The nanobody studied here covers a surface of YtxJ, a bacillithiol system redox-active protein from Cytophagales, that runs from an exposed β-strand across a methionine-bearing loop to the neighboring helices.

Target sequence: MNWNKLTDESQLAIIKEESAQQPVLIFKHSTTCSISAMAYSRLERNWNDAAGIKPYYLDLLQYRAISNKIAGEFGVEHESPQALLIHNGECVYDASHMAISFQALQQAV

Starting nanobody: QVQLQESGGGLVQAGGSLRLSCAASGNISSIYLMGWYRQAPGKERELVASIDNNGDTFYADSVKGRFTISRDNAKNTVYLQMNSLKPEDTAVYYCAAAGLTRRGRTRLSRTGSTYWGQGTQVTVSS

Predicted starting complex, target first:
């Protein structure tokens, strides 16, 4: 699994454009949180590139401003960890904590 | 609206075994993940094991090789077989499930919602 790093607010516009061609995952990760680490590990273990989902990774400890902008941009309240699936510029699925699952991402596509 | 009912907790000697059960009822067709978490006094709740609709399992490193999660689809029940128990396994064990629910009025917008049981005490004496 190859994460694209989300490190700049301007990438959100790029993500919205890309989401017209394929679903885009934004995964918000807190690197010091065990719940977040387990969610990250489960996504990597179960990930299948054939699902056609482009993954972006946001480090919540470094990029809080981007995290806040995501909540406003897509109308989904912030959680940590959190997964948002973007399609045609809109969030079509979100989940947090234990509810984050690759199987659920595939079902939401 | 998923209800989770746990059973099987109790007191056991170190090296012993317990089997926890969690029966799901309500909107069970929406469930895509079930699992067990635990919380010891003064510690954060941590994942123990999970199982998804494909039967794929995940375990915390601290329990690998000792604990086994399984599912009985006919009963909508998940089990946690806990073997070789240690005093460090002493905690309240919570069943958890994740289910898909609608986020808004469109059928395309969905949220993964988490449901919790009431918890069952497991105490492992030395």
């Amino acid at each position: 699994m190859n994460w694209n790093k989300l490190t700049d607010e301007s990438q959100l516009a790029i993500i919205k454009e890309e989401s017209a061609q394929q679903p885009v995952l934004i995964f918000k990760h807190s690197t010091t949180c065990s719940i977040s680490a387990m969610a990250y590990s489960r996504l990597e273990r179960n990930w299948n590139d054939a699902a056609g989902i482009k993954p972006y990774y946001l480090d919540l400890l470094q990029y809080r401003a981007i995290s806040n902008k995501i909540a406003g941009e897509f109308g989904v309240e912030h959680e940590s960890p959190q997964a948002l699936l973007i399609h045609n510029g809109e969030c079509v699925y979100d989940a947090s904590h234990m509810a984050i699952s690759f199987q659920a991402l595939q079902q939401a596509v | 609206q998923v209800q989770l009912q746990e059973s099987g907790g109790g007191l056991v000697q170190a090296g012993g075994s317990l089997r926890l059960s969690c029966a799901a009822s309500g909107n069970i067709s929406s469930i895509y993940l079930m699992g067990w978490y635990r919380q010891a006094p003064g510690k954060e709740r941590e994942l123990v094991a999970s199982i998804d609709n494909n039967g794929d399992t995940f375990y915390a490193d601290s329990v690998k090789g000792r604990f086994t999660i399984s599912r009985d689809n006919a009963k909508n029940t998940v089990y946690l077989q806990m073997n070789s128990l240690k005093p460090e396994d002493t905690a309240v064990y919570y069943c958890a499930a994740a289910g898909l629910t609608r986020r808004g009025r469109t059928r395309l917008s969905r949220t993964g919602s988490t449901y919790w049981g009431q918890g069952t005490q497991v105490t492992v004496s030395s």

All structures and binding effects described are computational predictions, which only experiments could confirm. Each mutant is built from, and compared with, the working design, the best nanobody so far. Residues belong to the nanobody unless assigned to the target.

## Mutant 1: Y32H/N54D

Y32H/N54D scores far below the starting design. Tyr32 in CDR1 hydrogen-bonds to target Tyr93 and the backbone of target Ala99, while Asn54 only grazes target Gln103. The mutant cannot be placed reliably. A shorter histidine may fail to reach both partners, although the mutations are not tested separately.

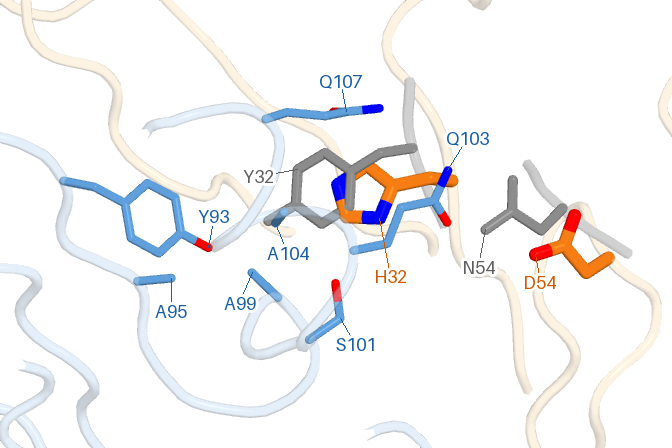
Y32H/N54D near target Tyr93, Ala99 and Gln103, with old side chains gray, new ones orange and target residues blue. These views use one predicted model apiece and draw its polar contacts as dashes; the discussion ignores those that don't recur across predictions.

## Mutant 2: A98T/G112T

A98T/G112T is predicted to diminish binding greatly. In CDR3, Ala98 rests on target Ala99, and Gly112 hydrogen-bonds to target Asp94, backbone to backbone. No dependable complex emerges, perhaps because branched threonines crowd places where the chains approach closely.

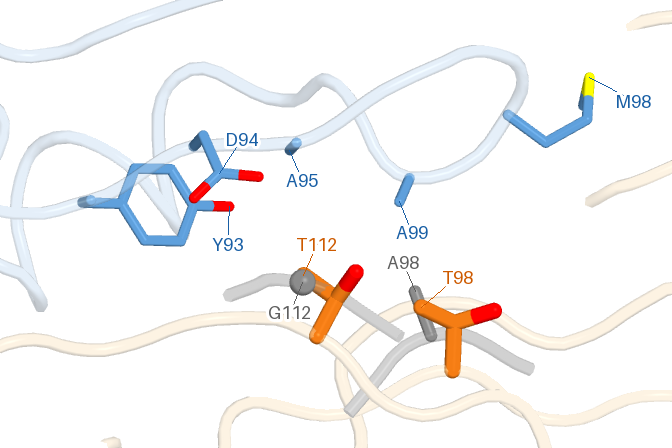
A98T/G112T beside target Asp94, Met98 and Ala99.

## Mutant 3: L108T/G112N

With L108T/G112N, the modelled interaction gets much weaker, and its geometry is uncertain. Leu108 merely brushes target Val92, so suspicion falls on position 112, where adding a side chain could disrupt the backbone pairing.

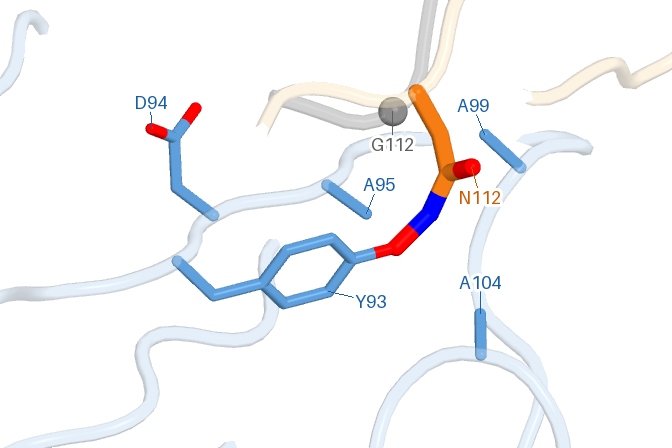
G112N beside target Tyr93, Asp94 and Ala95.

## Mutant 4: S109K/T111R

S109K/T111R ranks higher and becomes the working design. Ser109 hardly reaches the target, whereas Lys109 forms a salt bridge with target Glu90. Arg111 replaces threonine's hydrogen bond to target Asp94 with packing and a salt bridge. Long, positive side chains plausibly suit this acidic strand, though neither mutation can be credited alone.

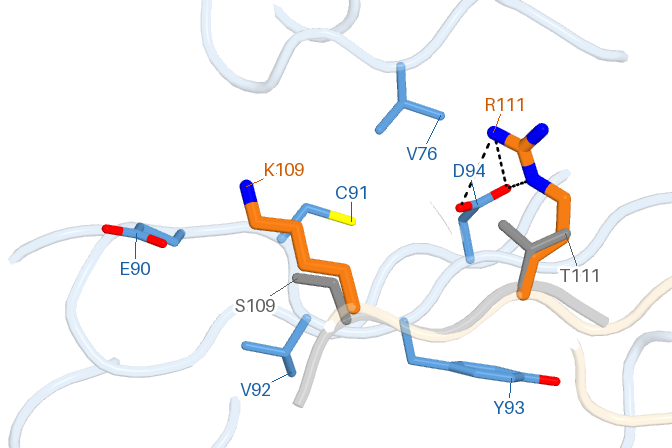
S109K/T111R along the target strand from Glu90 to Asp94.

## Mutant 5: F58Q/S113M

F58Q/S113M ranks far lower than the working design. Phe58 in CDR2 lies against target Met38, Ser41, Arg42 and Arg45, while Ser113 skims target Ala99. The mutant has no trustworthy placement. Polar glutamine may cover the helix poorly, or the larger methionine may be hard to accommodate.

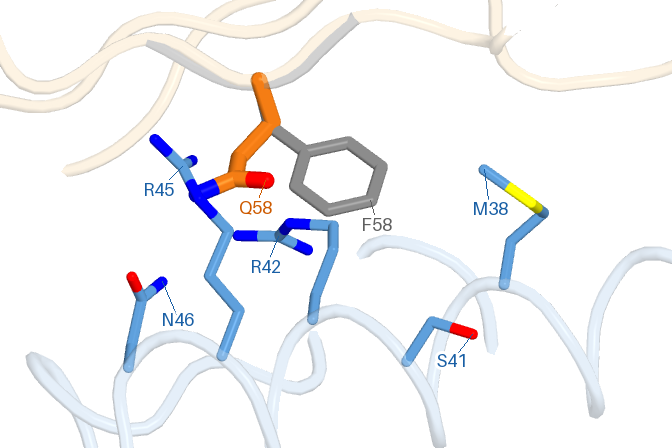
F58Q laid onto the earlier design's pose, near target Met38, Ser41, Arg42 and Arg45.

## Mutant 6: Y32E/D52Y/L100Q

Predicted binding diminishes sharply with Y32E/D52Y/L100Q. The mutations remove the Tyr32 ring from target Ser101 and Ala104, add bulk beside target Gln103, and replace the leucine lying on target Tyr93 and Gln107. Lost nonpolar packing is a reasonable explanation, but the new contacts cannot be established.

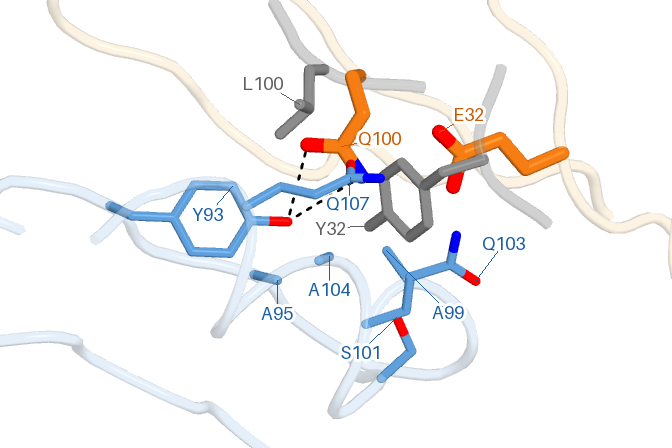
Y32E/L100Q among target Tyr93, Ala99, Ala104 and Gln107.

## Mutant 7: L33I/L108S/K109G

L33I/L108S/K109G scores about level with the working design and is not adopted. Residue 33 shifts its packing from target Arg42 to target Met98, Gly109 gives up the salt bridge to target Glu90, and residue 108 has no lasting contact in either form. Gains and losses may cancel.

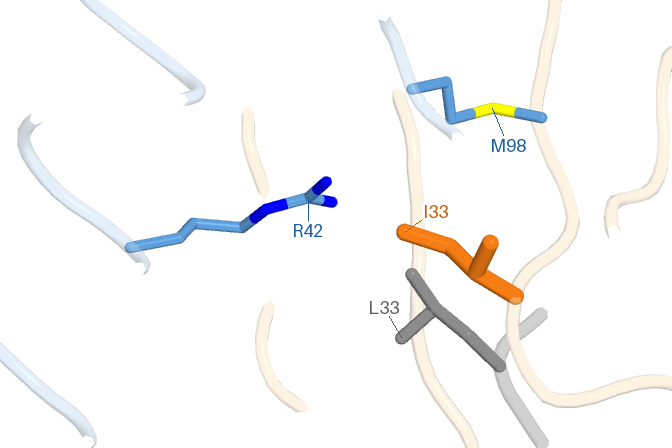
L33I with target Arg42 and Met98.

## Mutant 8: L33I/F58I/T114I

L33I/F58I/T114I is predicted to boost binding, and all three mutations join the working design. Ile33 again meets target Met98. Ile58 keeps phenylalanine's contacts with target Met38 and Arg42, and residue 114 moves from target Met98 to target Ala99. Framework Leu47 also gains packing against target Ile35 and Met98. The hydrophobic surfaces appear to fit better, an effect that cannot be assigned to any one isoleucine.

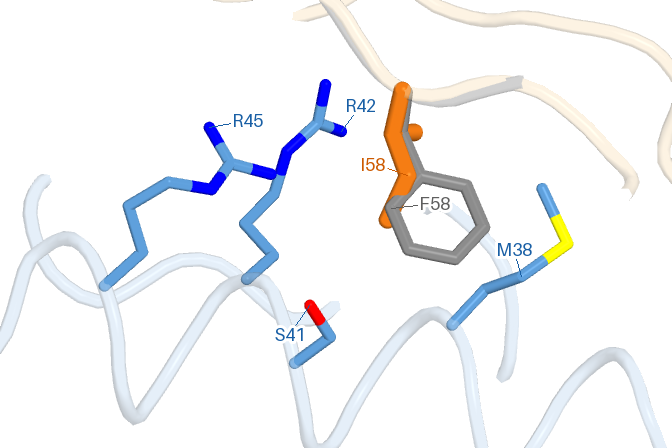
F58I near target Met38 and Arg42, with the old binder laid onto the new pose.

## Mutant 9: T57P/R110L

T57P/R110L leaves predicted binding essentially unchanged and is not kept. Leu110 preserves the backbone hydrogen bonds to target Val92 and Asp94, and the Pro57 backbone accepts one from target Arg45. Asp52 gains a salt bridge to target Arg42 as Asp56 loses its own, which may be an even exchange.

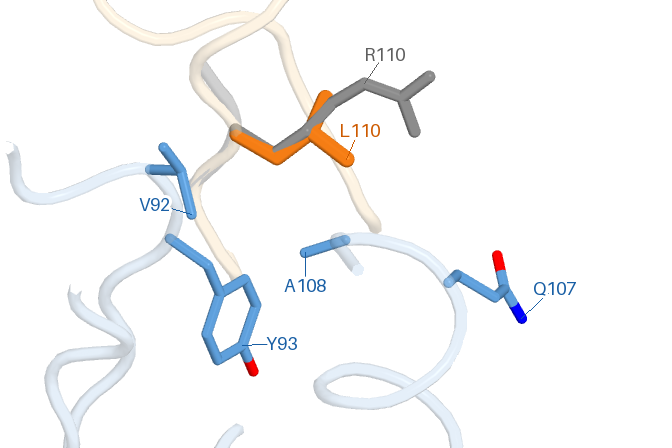
R110L near target Val92, Tyr93 and Ala108.

## Mutant 10: Y32R/I58V/R110V

The modelled interaction gets far weaker with Y32R/I58V/R110V, and no convincing arrangement is found. Flexible arginine is unlikely to reproduce the fit of Tyr32 against target Ala99, and Val58 offers less surface to target Met38. Since leucine is tolerated at 110, that position seems the less likely cause, although valine branches closer to the backbone.

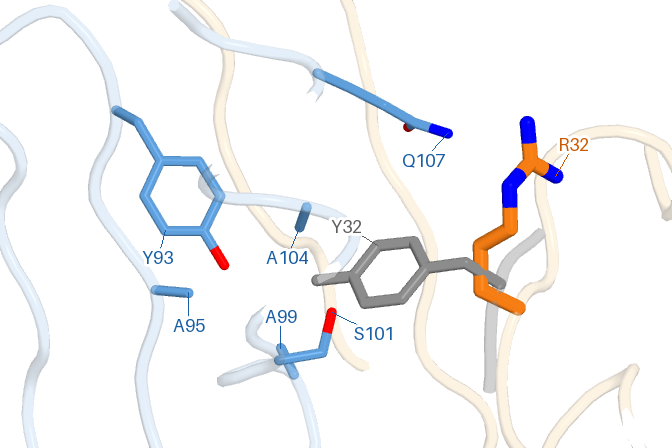
Y32R among target Tyr93, Ala99, Ser101 and Ala104.

## Mutant 11: Y59M/R107N/R110Y

Y59M/R107N/R110Y ranks alongside the working design, which is retained. Positions 59 and 107 have little or no target contact before or after. Tyr110 pairs with target Val92 and Asp94 just as arginine does, consistent with a position that works mainly through its backbone.

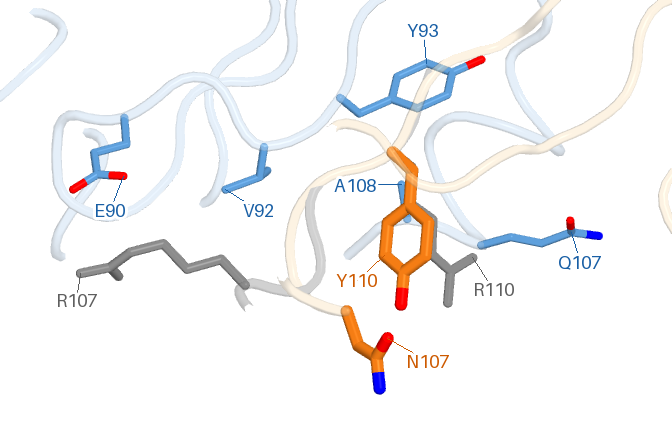
R107N/R110Y near target Glu90, Val92 and Ala108.

## Mutant 12: I33F/R103L

I33F/R103L scores far below the working design. Arg103 forms a salt bridge with target Asp94 and a hydrogen bond to the backbone of target Cys91, and leucine makes neither. Phe33 spreads beyond target Met98 to target Arg42 and Ala99, but Tyr32 and Tyr37 each lose a hydrogen bond. Both the missing polar contacts and crowding by the ring could contribute.

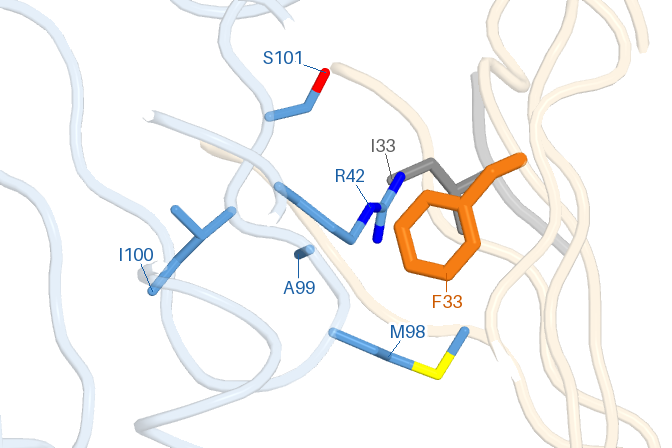
I33F beside target Arg42, Met98 and Ala99.

## Mutant 13: K109V/R111N/G112L

K109V/R111N/G112L is predicted to diminish binding severely. It removes the charges that pair with target Glu90 and Asp94 and puts a bulky side chain on the backbone-paired position 112. Either change could dislodge CDR3, but without a reliable structure the cause remains open.

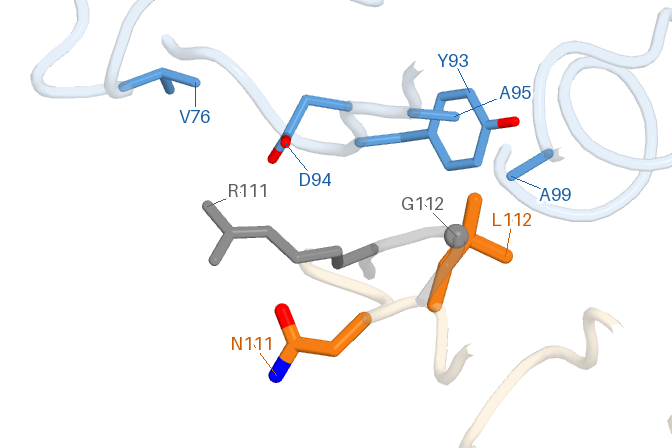
R111N/G112L near target Val76, Tyr93 and Asp94.

## Mutant 14: S50Y/D52G/L108A

S50Y/D52G/L108A ranks lower. Ser50 hydrogen-bonds to target Arg42, whereas Tyr50 only leans against it and target Met98. Framework Tyr37 loses its hydrogen bond to target Met98, and Leu47 loses packing. Positions 52 and 108 remain marginal, so the large ring may be wedging the surfaces apart.

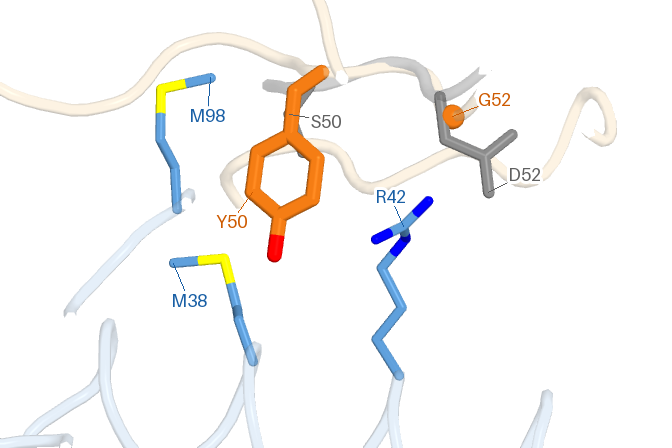
S50Y/D52G with target Met38, Arg42 and Met98.

## Mutant 15: A97Y/R103W/R110Y

With A97Y/R103W/R110Y, the modelled interaction holds roughly steady, and the working design stays. Trp103 loses arginine's salt bridge but hydrogen-bonds to target Asp94 and lies against target Val76, which may compensate. Residue 97 remains peripheral, and Tyr110 keeps the backbone pairing.

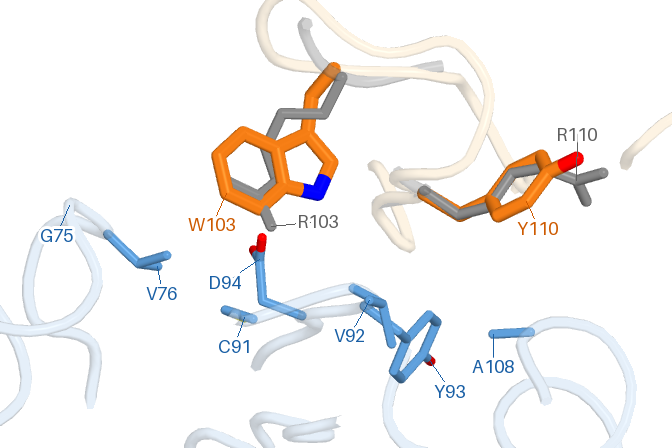
R103W/R110Y near target Val76, Val92, Asp94 and Ala108.

## Mutant 16: D56E/R111H

D56E/R111H scores below the working design. Asp56 forms salt bridges with target Arg42 and Arg45, but the longer Glu56 keeps only the latter. His111 contacts target Asp94 with a hydrogen bond in place of a salt bridge. Poorer charge pairing at either site could explain the drop.

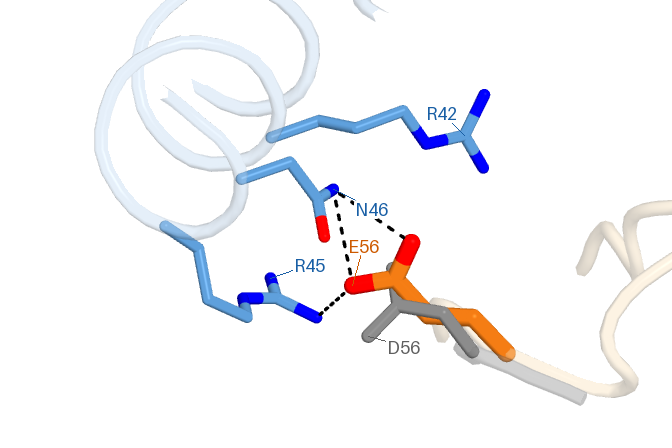
D56E facing target Arg42, Arg45 and Asn46.

## The resulting design

The best design is mutant 8, which carries L33I/F58I/S109K/T111R/T114I and ranks far higher than the start. Its interface is predicted with moderate confidence.

Final nanobody: QVQLQESGGGLVQAGGSLRLSCAASGNISSIYIMGWYRQAPGKERELVASIDNNGDTIYADSVKGRFTISRDNAKNTVYLQMNSLKPEDTAVYYCAAAGLTRRGRTRLKRRGSIYWGQGTQVTVSS

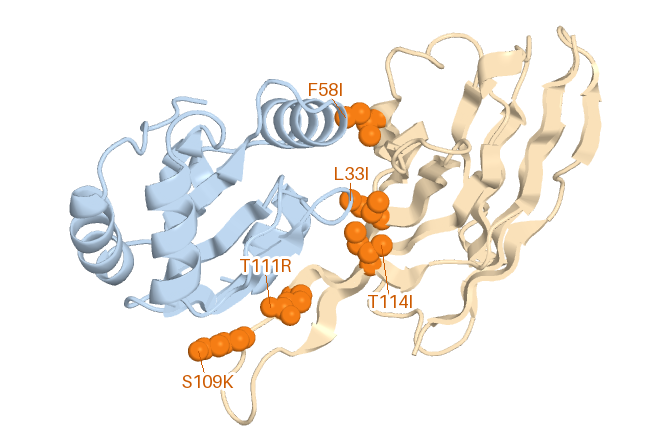
The final complex, with the target pale blue, the binder pale orange and side chains that differ from the start as orange spheres.

Along the target strand, the predictions favor backbone pairing through residues 110 and 112, with positive side chains at 109 and 111 facing target Glu90 and Asp94. Position 110 accepts arginine, leucine or tyrosine, while 103 appears to need a side chain that can bond to target Asp94.

Around target Met98 and Ala99, they favor Tyr32 and Tyr37 for combined packing and hydrogen bonding, supported by nonpolar Ile33, Leu47, Ala98 and Ile114. Against the helix bearing target Met38 and Arg42, the preferred set is hydrophobic Ile58, small polar Ser50 and short, acidic Asp56.

The changes to avoid are replacing Tyr32 or Gly112 and introducing aromatic bulk at 33 or 50. Each was tested only alongside other mutations, but every mutant carrying one ranks lower.